# Substitutions in a minibinder against a MarR-type HTH protein

The starting design is a 93-residue helical minibinder that rests its first and third helices against an HTH marR-type domain-containing protein.

Target sequence: MVSALLTASRLLVAVSARSLAAVEESLTLPQFRMLVVLDGRGPLSLSGLAAELEVQPSTAMRMIDRLVTAGMVARGVSAEDRRTSVISLTKDGRRIVREATDRRRQEIARIVEAMPPGQRRHLIDALQAFTEAGGEPAVPNGVHAHANW

Starting binder sequence: SDAYLEVIRHDGELYEEHVIDMINRRVNKSDDPFVKELGDKKKEQVRQAFRRFRAAVDRDPPRAKEALQGFIAEADDIFFDFVDKVKEHKRNQ

In silico complex, binder last:
């Protein structure tokens, strides 16, 4: 059971890596995960980002510095509290998230279509049971499942 | 538990492969001997970082997740240093 899941995770990581590389070759998967979090959550402080990514604040700061230099995120102030510093996606950062996510969805669809027709329903049922047992809600396209590094 | 440690080790292996592949893709697109030689050096640095991660997991299993996070951060830093040095080299030509 665990071995089969680890084999499946290898495939899903490879899909994510290829999908990201097709759009932007200079980003690492942890950096891409940061962009995805910002796309989903909106602007966040350094400490909020570090907590969401489960990394040390110093690691998050280095990731942010490189993403600012690359034009993917920007530092600014909160619209609700101008004394609060936040990190937000730029237009380029949002484009990369959306394009890489679309490519990943397309590749996952191709893999599902290559499965024997009768087994697709069994996979859906098994994944729903697995995520319920782990206490996680279902994630429609699974983009975040492998970015949780 | 042993299953948890197996997942941590597996994730480290996957990430090592991923970073080495990122370096390889840039090396394979270049005919510049500097890029090829630097790439080989950086890949070895990643492999050494991976070996330290594996040793840290074996030595201190309760902190295996911290060791994985440290390895991922170190591998990223090695990759960015590679990218930066290739850019600097092109600027100086």
């Amino acid at each position: 059971m665990v071995s089969a899941l680890l084999t499946a995770s290898r495939l899903l990581v490879a899909v994510s890596a290829r999908s990201l590389a097709a759009v932007e070759e200079s980003l690492t998967l942890p950096q891409f995960r940061m962009l995805v979090v910002l796309d989903g959550r909106g602007p966040l402080s350094l400490s909020g980002l570090a907590a969401e990514l489960e990394v040390q604040p110093s690691t998050a700061m280095r990731m942010i510095d490189r993403l600012v230099t690359a034009g993917m995120v920007a530092r600014g102030v909160s619209a609700e509290d101008r004394r609060t510093s936040v990190i937000s996606l730029t237009k380029d950062g949002r484009r990369i998230v959306r394009e890489a996510t679309d490519r990943r969805r397309q590749e996952i669809a191709r893999i599902v279509e290559a499965m024997p027709p009768g087994q697709r329903r069994h996979l859906i049922d098994a994944l729903q049971a697995f995520t319920e047992a782990g206490g996680e809600p279902a994630v429609p396209n699974g983009v975040h499942a492998h970015a949780n590094w | 538990s042993d299953a948890y440690l197996e997942v941590i080790r597996h994730d480290g292996e996957l990430y090592e492969e991923h970073v080495i592949d990122m370096i390889n893709r840039r090396v394979n697109k270049s005919d510049d001997p500097f890029v090829k030689e630097l790439g080989d050096k950086k890949k070895e640095q990643v492999r050494q970082a991976f070996r330290r991660f594996r040793a840290a997991v074996d030595r201190d299993p309760p902190r295996a997740k911290e060791a994985l996070q440290g390895f991922i951060a170190e591998a990223d830093d090695i990759f960015f240093d590679f990218v930066d040095k290739v850019k600097e080299h092109k600027r100086n030509q």

All structures and outcomes here are computed predictions, not laboratory measurements.

On binder helix 1, L14, Y15 and H18 pack against a surface that includes target V13, A17, L29, P30 and W149. On helix 3, I72 also meets target W149, while D76, F79 and F80 gather around target T28. Salt bridges link the binder to target R10, E25, E54, R62 and R66.

## D76E, F80D and D84Q

Set against the starting design, the D76E/F80D/D84Q variant is indistinguishable in predicted binding. On helix 3, the longer E76 keeps the hydrogen bond to target T28 and adds one to Q31. D80 gives up packing on target T28 and Q31 but forms a salt bridge with R66, while Q84 loses its bridge to that arginine. Gains and losses may cancel, and the starting design remains the current lead.

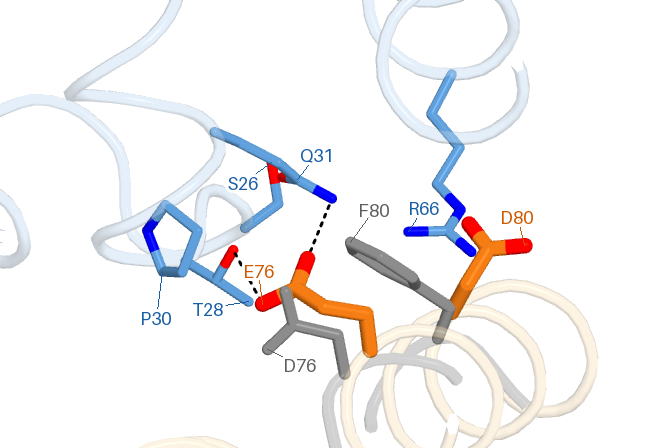
D76E and F80D near target T28, Q31 and R66, with old side chains in gray, new ones in orange and target residues in blue. The close-ups each come from a single predicted structure, whose polar contacts are dashed; the description keeps to bonds found in a majority of the models.

## F80W

If F80W is made, the binder is predicted to bind worse. Tryptophan still packs on target Q31 and R66 but loses the phenylalanine's contact with T28. The larger ring may fit this polar patch less well, and F80 stays.

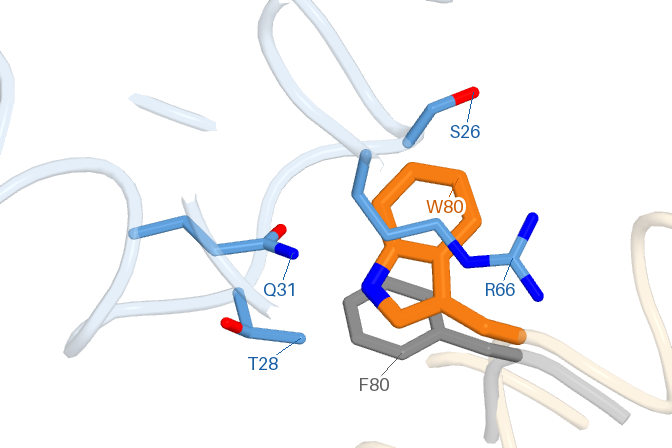
F80W near target T28, Q31 and R66.

## Q69E

Q69E is expected to come out behind the current lead. On helix 3, Q69 hydrogen-bonds to the backbone of target E54, whereas E69 shifts to V55 and the backbone of Q56. A negative charge near that target glutamate may be unfavorable, and the substitution is dropped.

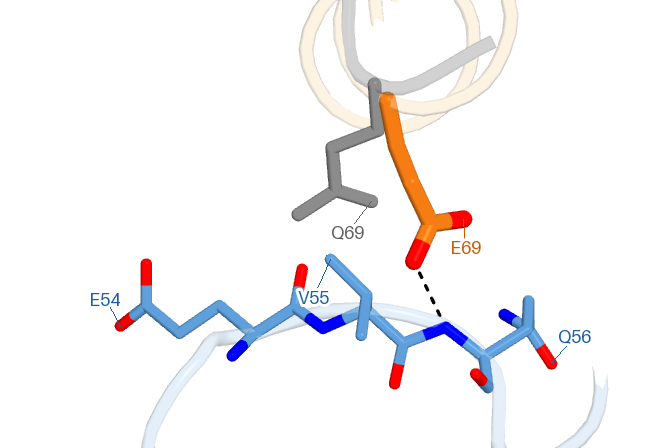
Q69E near target E54, V55 and Q56.

## L14H, I72A and D77G

With L14H, I72A and D77G installed, the design is modelled as a far inferior binder. No reliable pose emerges, so new contacts cannot be read. The variant replaces the leucine lying on target R10, V13 and W149, shortens the isoleucine on W149, and removes the salt bridge to R62. Glycine also tends to destabilize helices. The damage cannot be assigned to any one substitution, and none is kept.

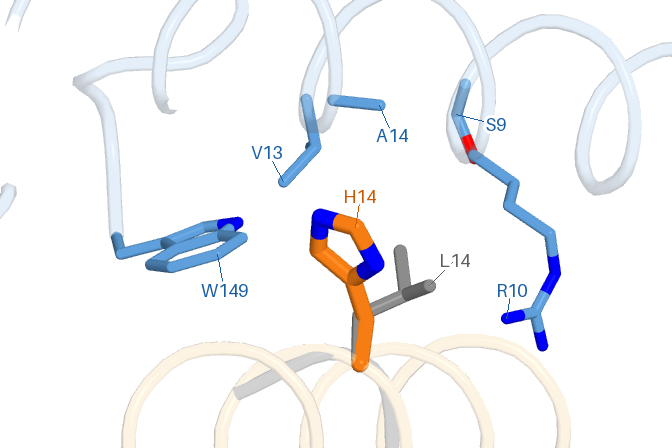
L14H laid onto the earlier design's pose, near target R10, V13 and W149.

## D11E, L14E and A73K

Making D11E, L14E and A73K sends predicted binding sharply down, again without a trustworthy pose. In the current lead, D11 only grazes target W149, and A73 only grazes T59 and R62. L14E would put a charge against target V13 and W149, and A73K a positive charge near R62. Both rejected variants that replace L14 suggest a need for a hydrophobic residue there, though neither isolates it.

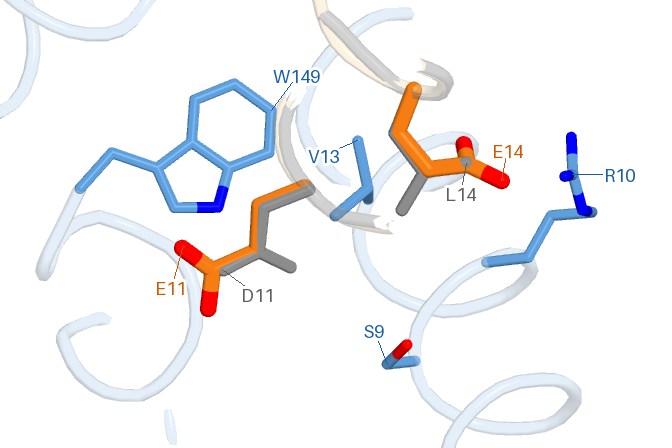
L14E and D11E laid onto the earlier design's pose, near target R10, V13 and W149.

## D77V

The D77V variant is predicted to bind about as strongly as the current lead. The salt bridge from helix 3 to target R62 disappears, and valine makes only slight contact with the arginine. The bridge therefore appears dispensable, although D77 is retained.

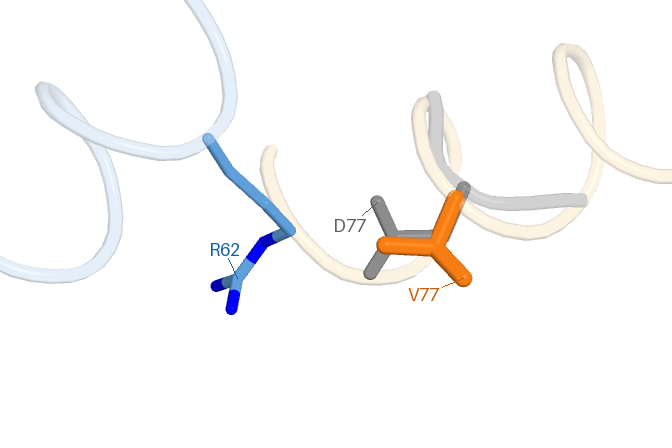
D77V beside target R62.

## R26F

Set against the current lead, the R26F variant shows superior predicted binding. On helix 1, R26 only brushes target E25 and S26, while F26 packs on E25. Binder R25 also gains packing on target A21, and F79 on target S26. The ring probably helps seat the binder against this loop, and the variant becomes the current lead.

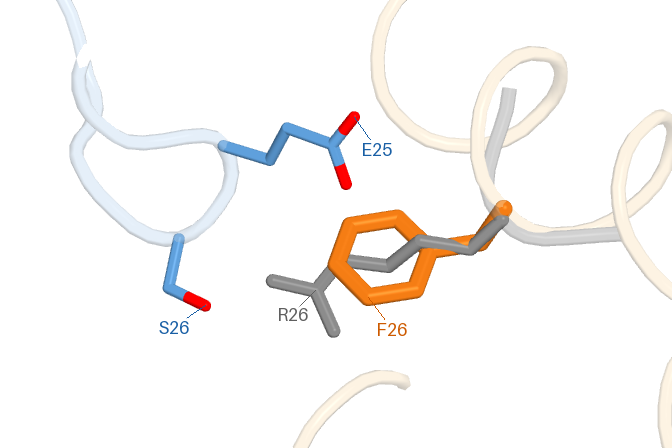
R26F near target E25 and S26.

## Q69L, F80N and K87R

If Q69L, F80N and K87R are made together, the binder is expected to bind better. All lie on helix 3. L69 gives up the hydrogen bond to the backbone of target E54. N80 hydrogen-bonds to target R66 where phenylalanine only packed, and R87 hydrogen-bonds to target S26, which lysine hardly reached.

Elsewhere, binder D11 gains packing on target H146, and D76 on target P30. The new polar contacts may explain the gain, but this variant cannot apportion it. All three substitutions are carried forward.

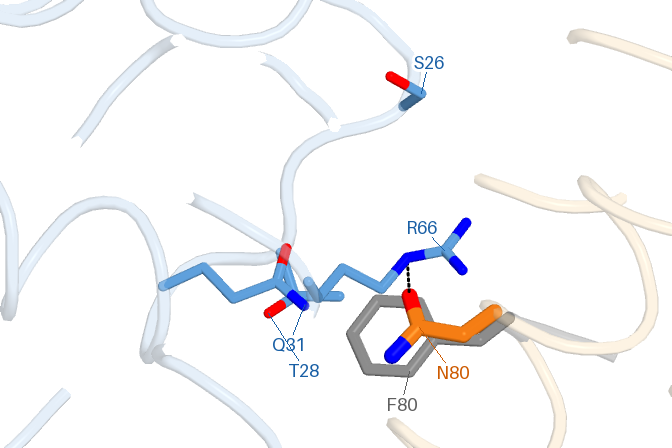
F80N near target T28, Q31 and R66.

## L69Q

The reversion L69Q should come out level with the current lead in predicted binding. Leucine makes little contact with target E54 and N148. Glutamine restores the hydrogen bond to the E54 backbone, while binder D11 loses its packing on target H146. The tie suggests that the preceding gain comes from F80N, K87R or both, and L69 stays.

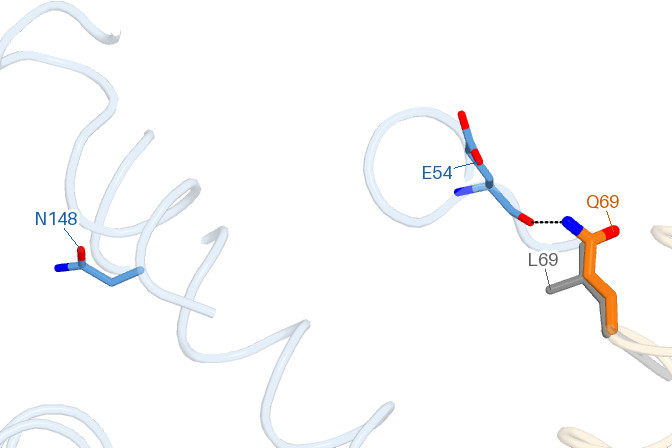
L69Q near target E54 and N148.

## F26K

With F26K installed, the design is predicted to be an inferior binder. Lysine hydrogen-bonds to and packs on target S26, but the ring's contact with E25 is lost. Binder R25 also loses its packing on target A21, as does D11 on target H146. Both arginine and lysine thus trail phenylalanine, suggesting that packing matters more here than positive charge despite the acidic loop. F26 is kept.

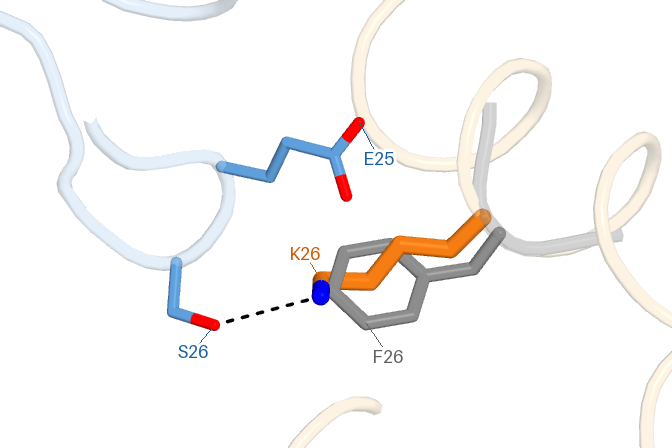
F26K near target E25 and S26.

## R25I, A73L and R87E

Making R25I, A73L and R87E lowers predicted binding by a large margin. On helix 1, I25 packs on target E25 instead of A21. On helix 3, L73 gains packing on target T59, but E87 loses the hydrogen bond to S26. Binder Y15 also parts from target W149, and D11 from target H146. These distant losses hint at a shifted interface, with no single cause established, and the variant is set aside.

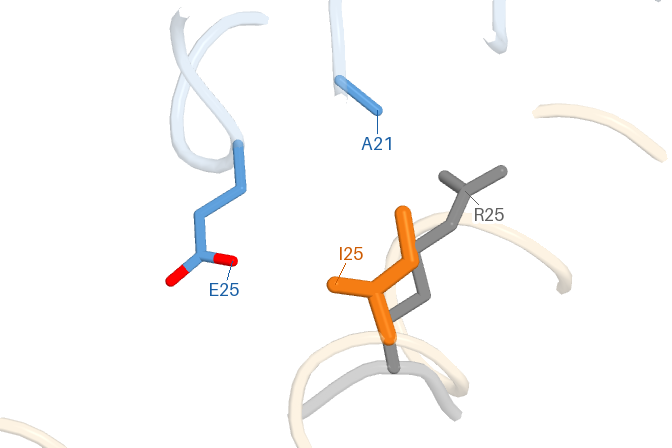
R25I near target A21 and E25.

## D11I, D84N and R87M

The D11I/D84N/R87M variant is computed to bind far less strongly than the current lead. D11 hydrogen-bonds to target H146, D84 forms a salt bridge with target R66, and R87 hydrogen-bonds to target S26. None of their replacements holds a stable contact, and binder Y15 again loses target W149. Removing these polar links together plausibly loosens both helices, and the substitutions are discarded.

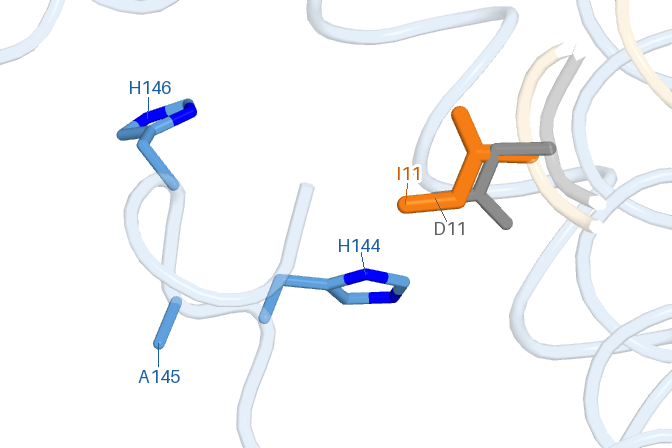
D11I near target H144, A145 and H146.

## H18Y

Compared with the current lead, the H18Y variant has superior predicted binding. On helix 1, tyrosine keeps the histidine's packing on target A17 and L29 and adds a hydrogen bond to the L29 backbone. Its longer, hydroxyl-tipped ring seems to suit a nonpolar surface with an accessible backbone group. Although binder M22 loses packing on target T28, and D76 on target P30, the variant becomes the current lead.

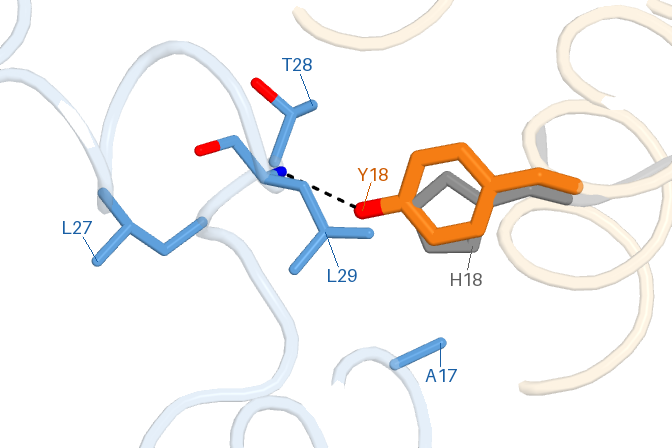
H18Y near target A17, T28 and L29.

## K29R

If K29R is made, the binder is expected to bind about equally well. Either side chain forms a salt bridge from helix 1 to target E25, so the two appear interchangeable. Binder R87 gains a bridge to target E24 without evident benefit, and K29 remains.

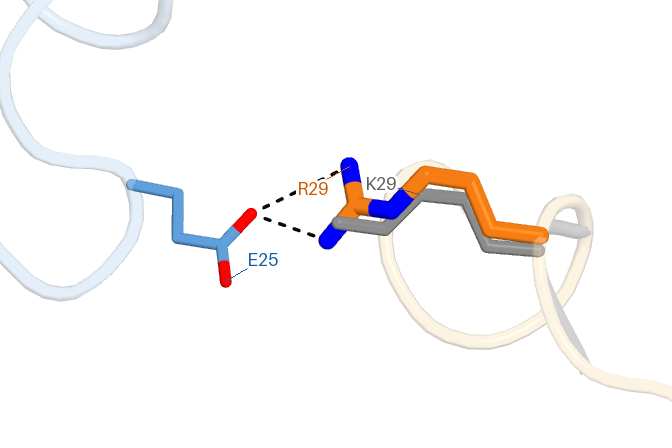
K29R beside target E25.

## K41E

K41E should finish level with the current lead in the predictions. The position lies on helix 2, where neither residue makes lasting contact with the target. This probably explains why the charge reversal is tolerated, and the lead is unchanged.

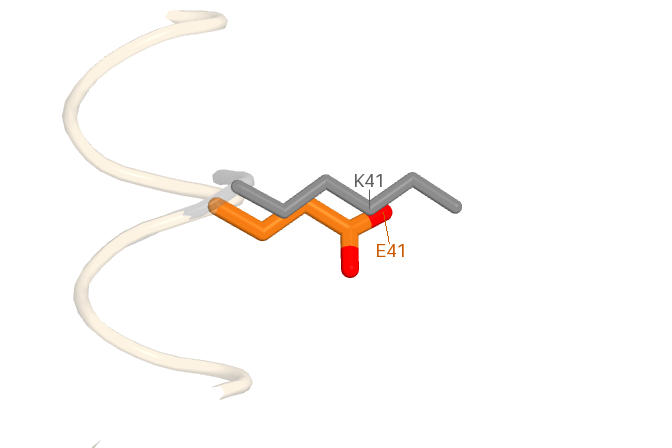
K41E, with no target residue close enough to be drawn.

## N80V

With N80V installed, the design is modelled as a far inferior binder. In the current lead, N80 hydrogen-bonds to target Q31 and packs on R66. Valine keeps only the packing, and binder L14 loses contact with target W149. The site seems to prefer a compact polar group, and valine's branching may also suit the helix poorly. N80 is retained.

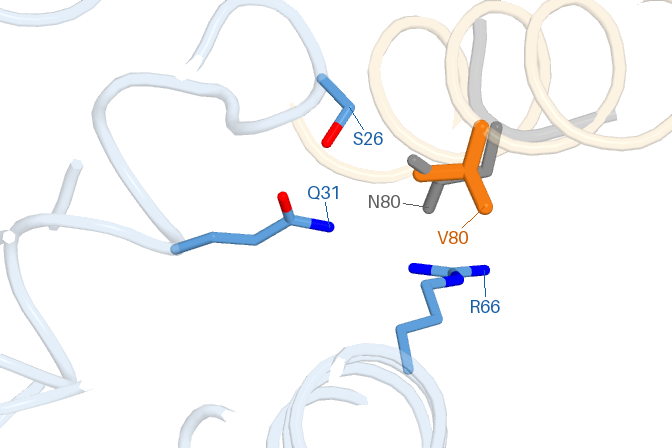
N80V near target S26, Q31 and R66.

## The final design and what the target favors

The best design overall carries H18Y, R26F, Q69L, F80N and K87R. Its predicted binding is far better than that of the start, and its interface is modelled with confidence.

Final binder sequence: SDAYLEVIRHDGELYEEYVIDMINRFVNKSDDPFVKELGDKKKEQVRQAFRRFRAAVDRDPPRAKEALLGFIAEADDIFNDFVDKVREHKRNQ

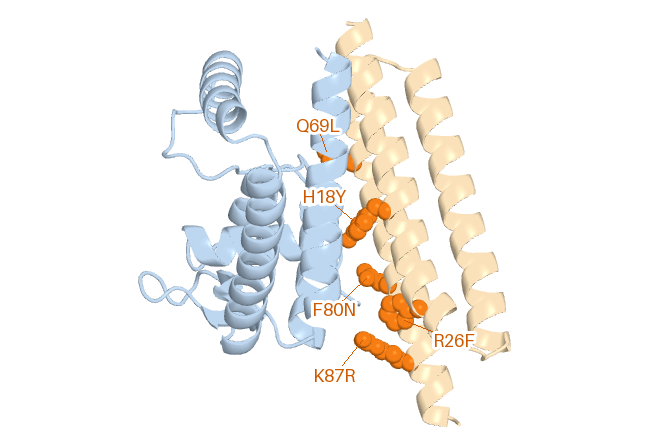
The whole final complex, with the target in pale blue, the binder in pale orange and side chains that differ from the start as orange spheres.

The predictions favor a hydrophobic core in which binder L14, Y15 and I72 surround target W149, although these positions are never varied alone. Single substitutions support tyrosine at binder position 18, which packs and bonds to the target L29 backbone, and phenylalanine at 26, which lies against target E25.

On helix 3, the predictions favor a small polar residue at 80, facing target Q31 and R66, with D76 and F79 holding target T28 alongside. R87 may help, but its contribution is not isolated and it is not among the final model's steady contacts. Binder E17, K29, K65, D77 and D84 form salt bridges with the target, of which at least that from D77 appears optional. Position 29 accepts lysine or arginine, and 69 accepts leucine or glutamine.

The predictions disfavor arginine or lysine at binder position 26, glutamate at 69, and tryptophan or valine at 80. On the weaker evidence of combined substitutions, they also argue against polar residues at 14 and against removing the polar contacts of 11, 84 and 87 together.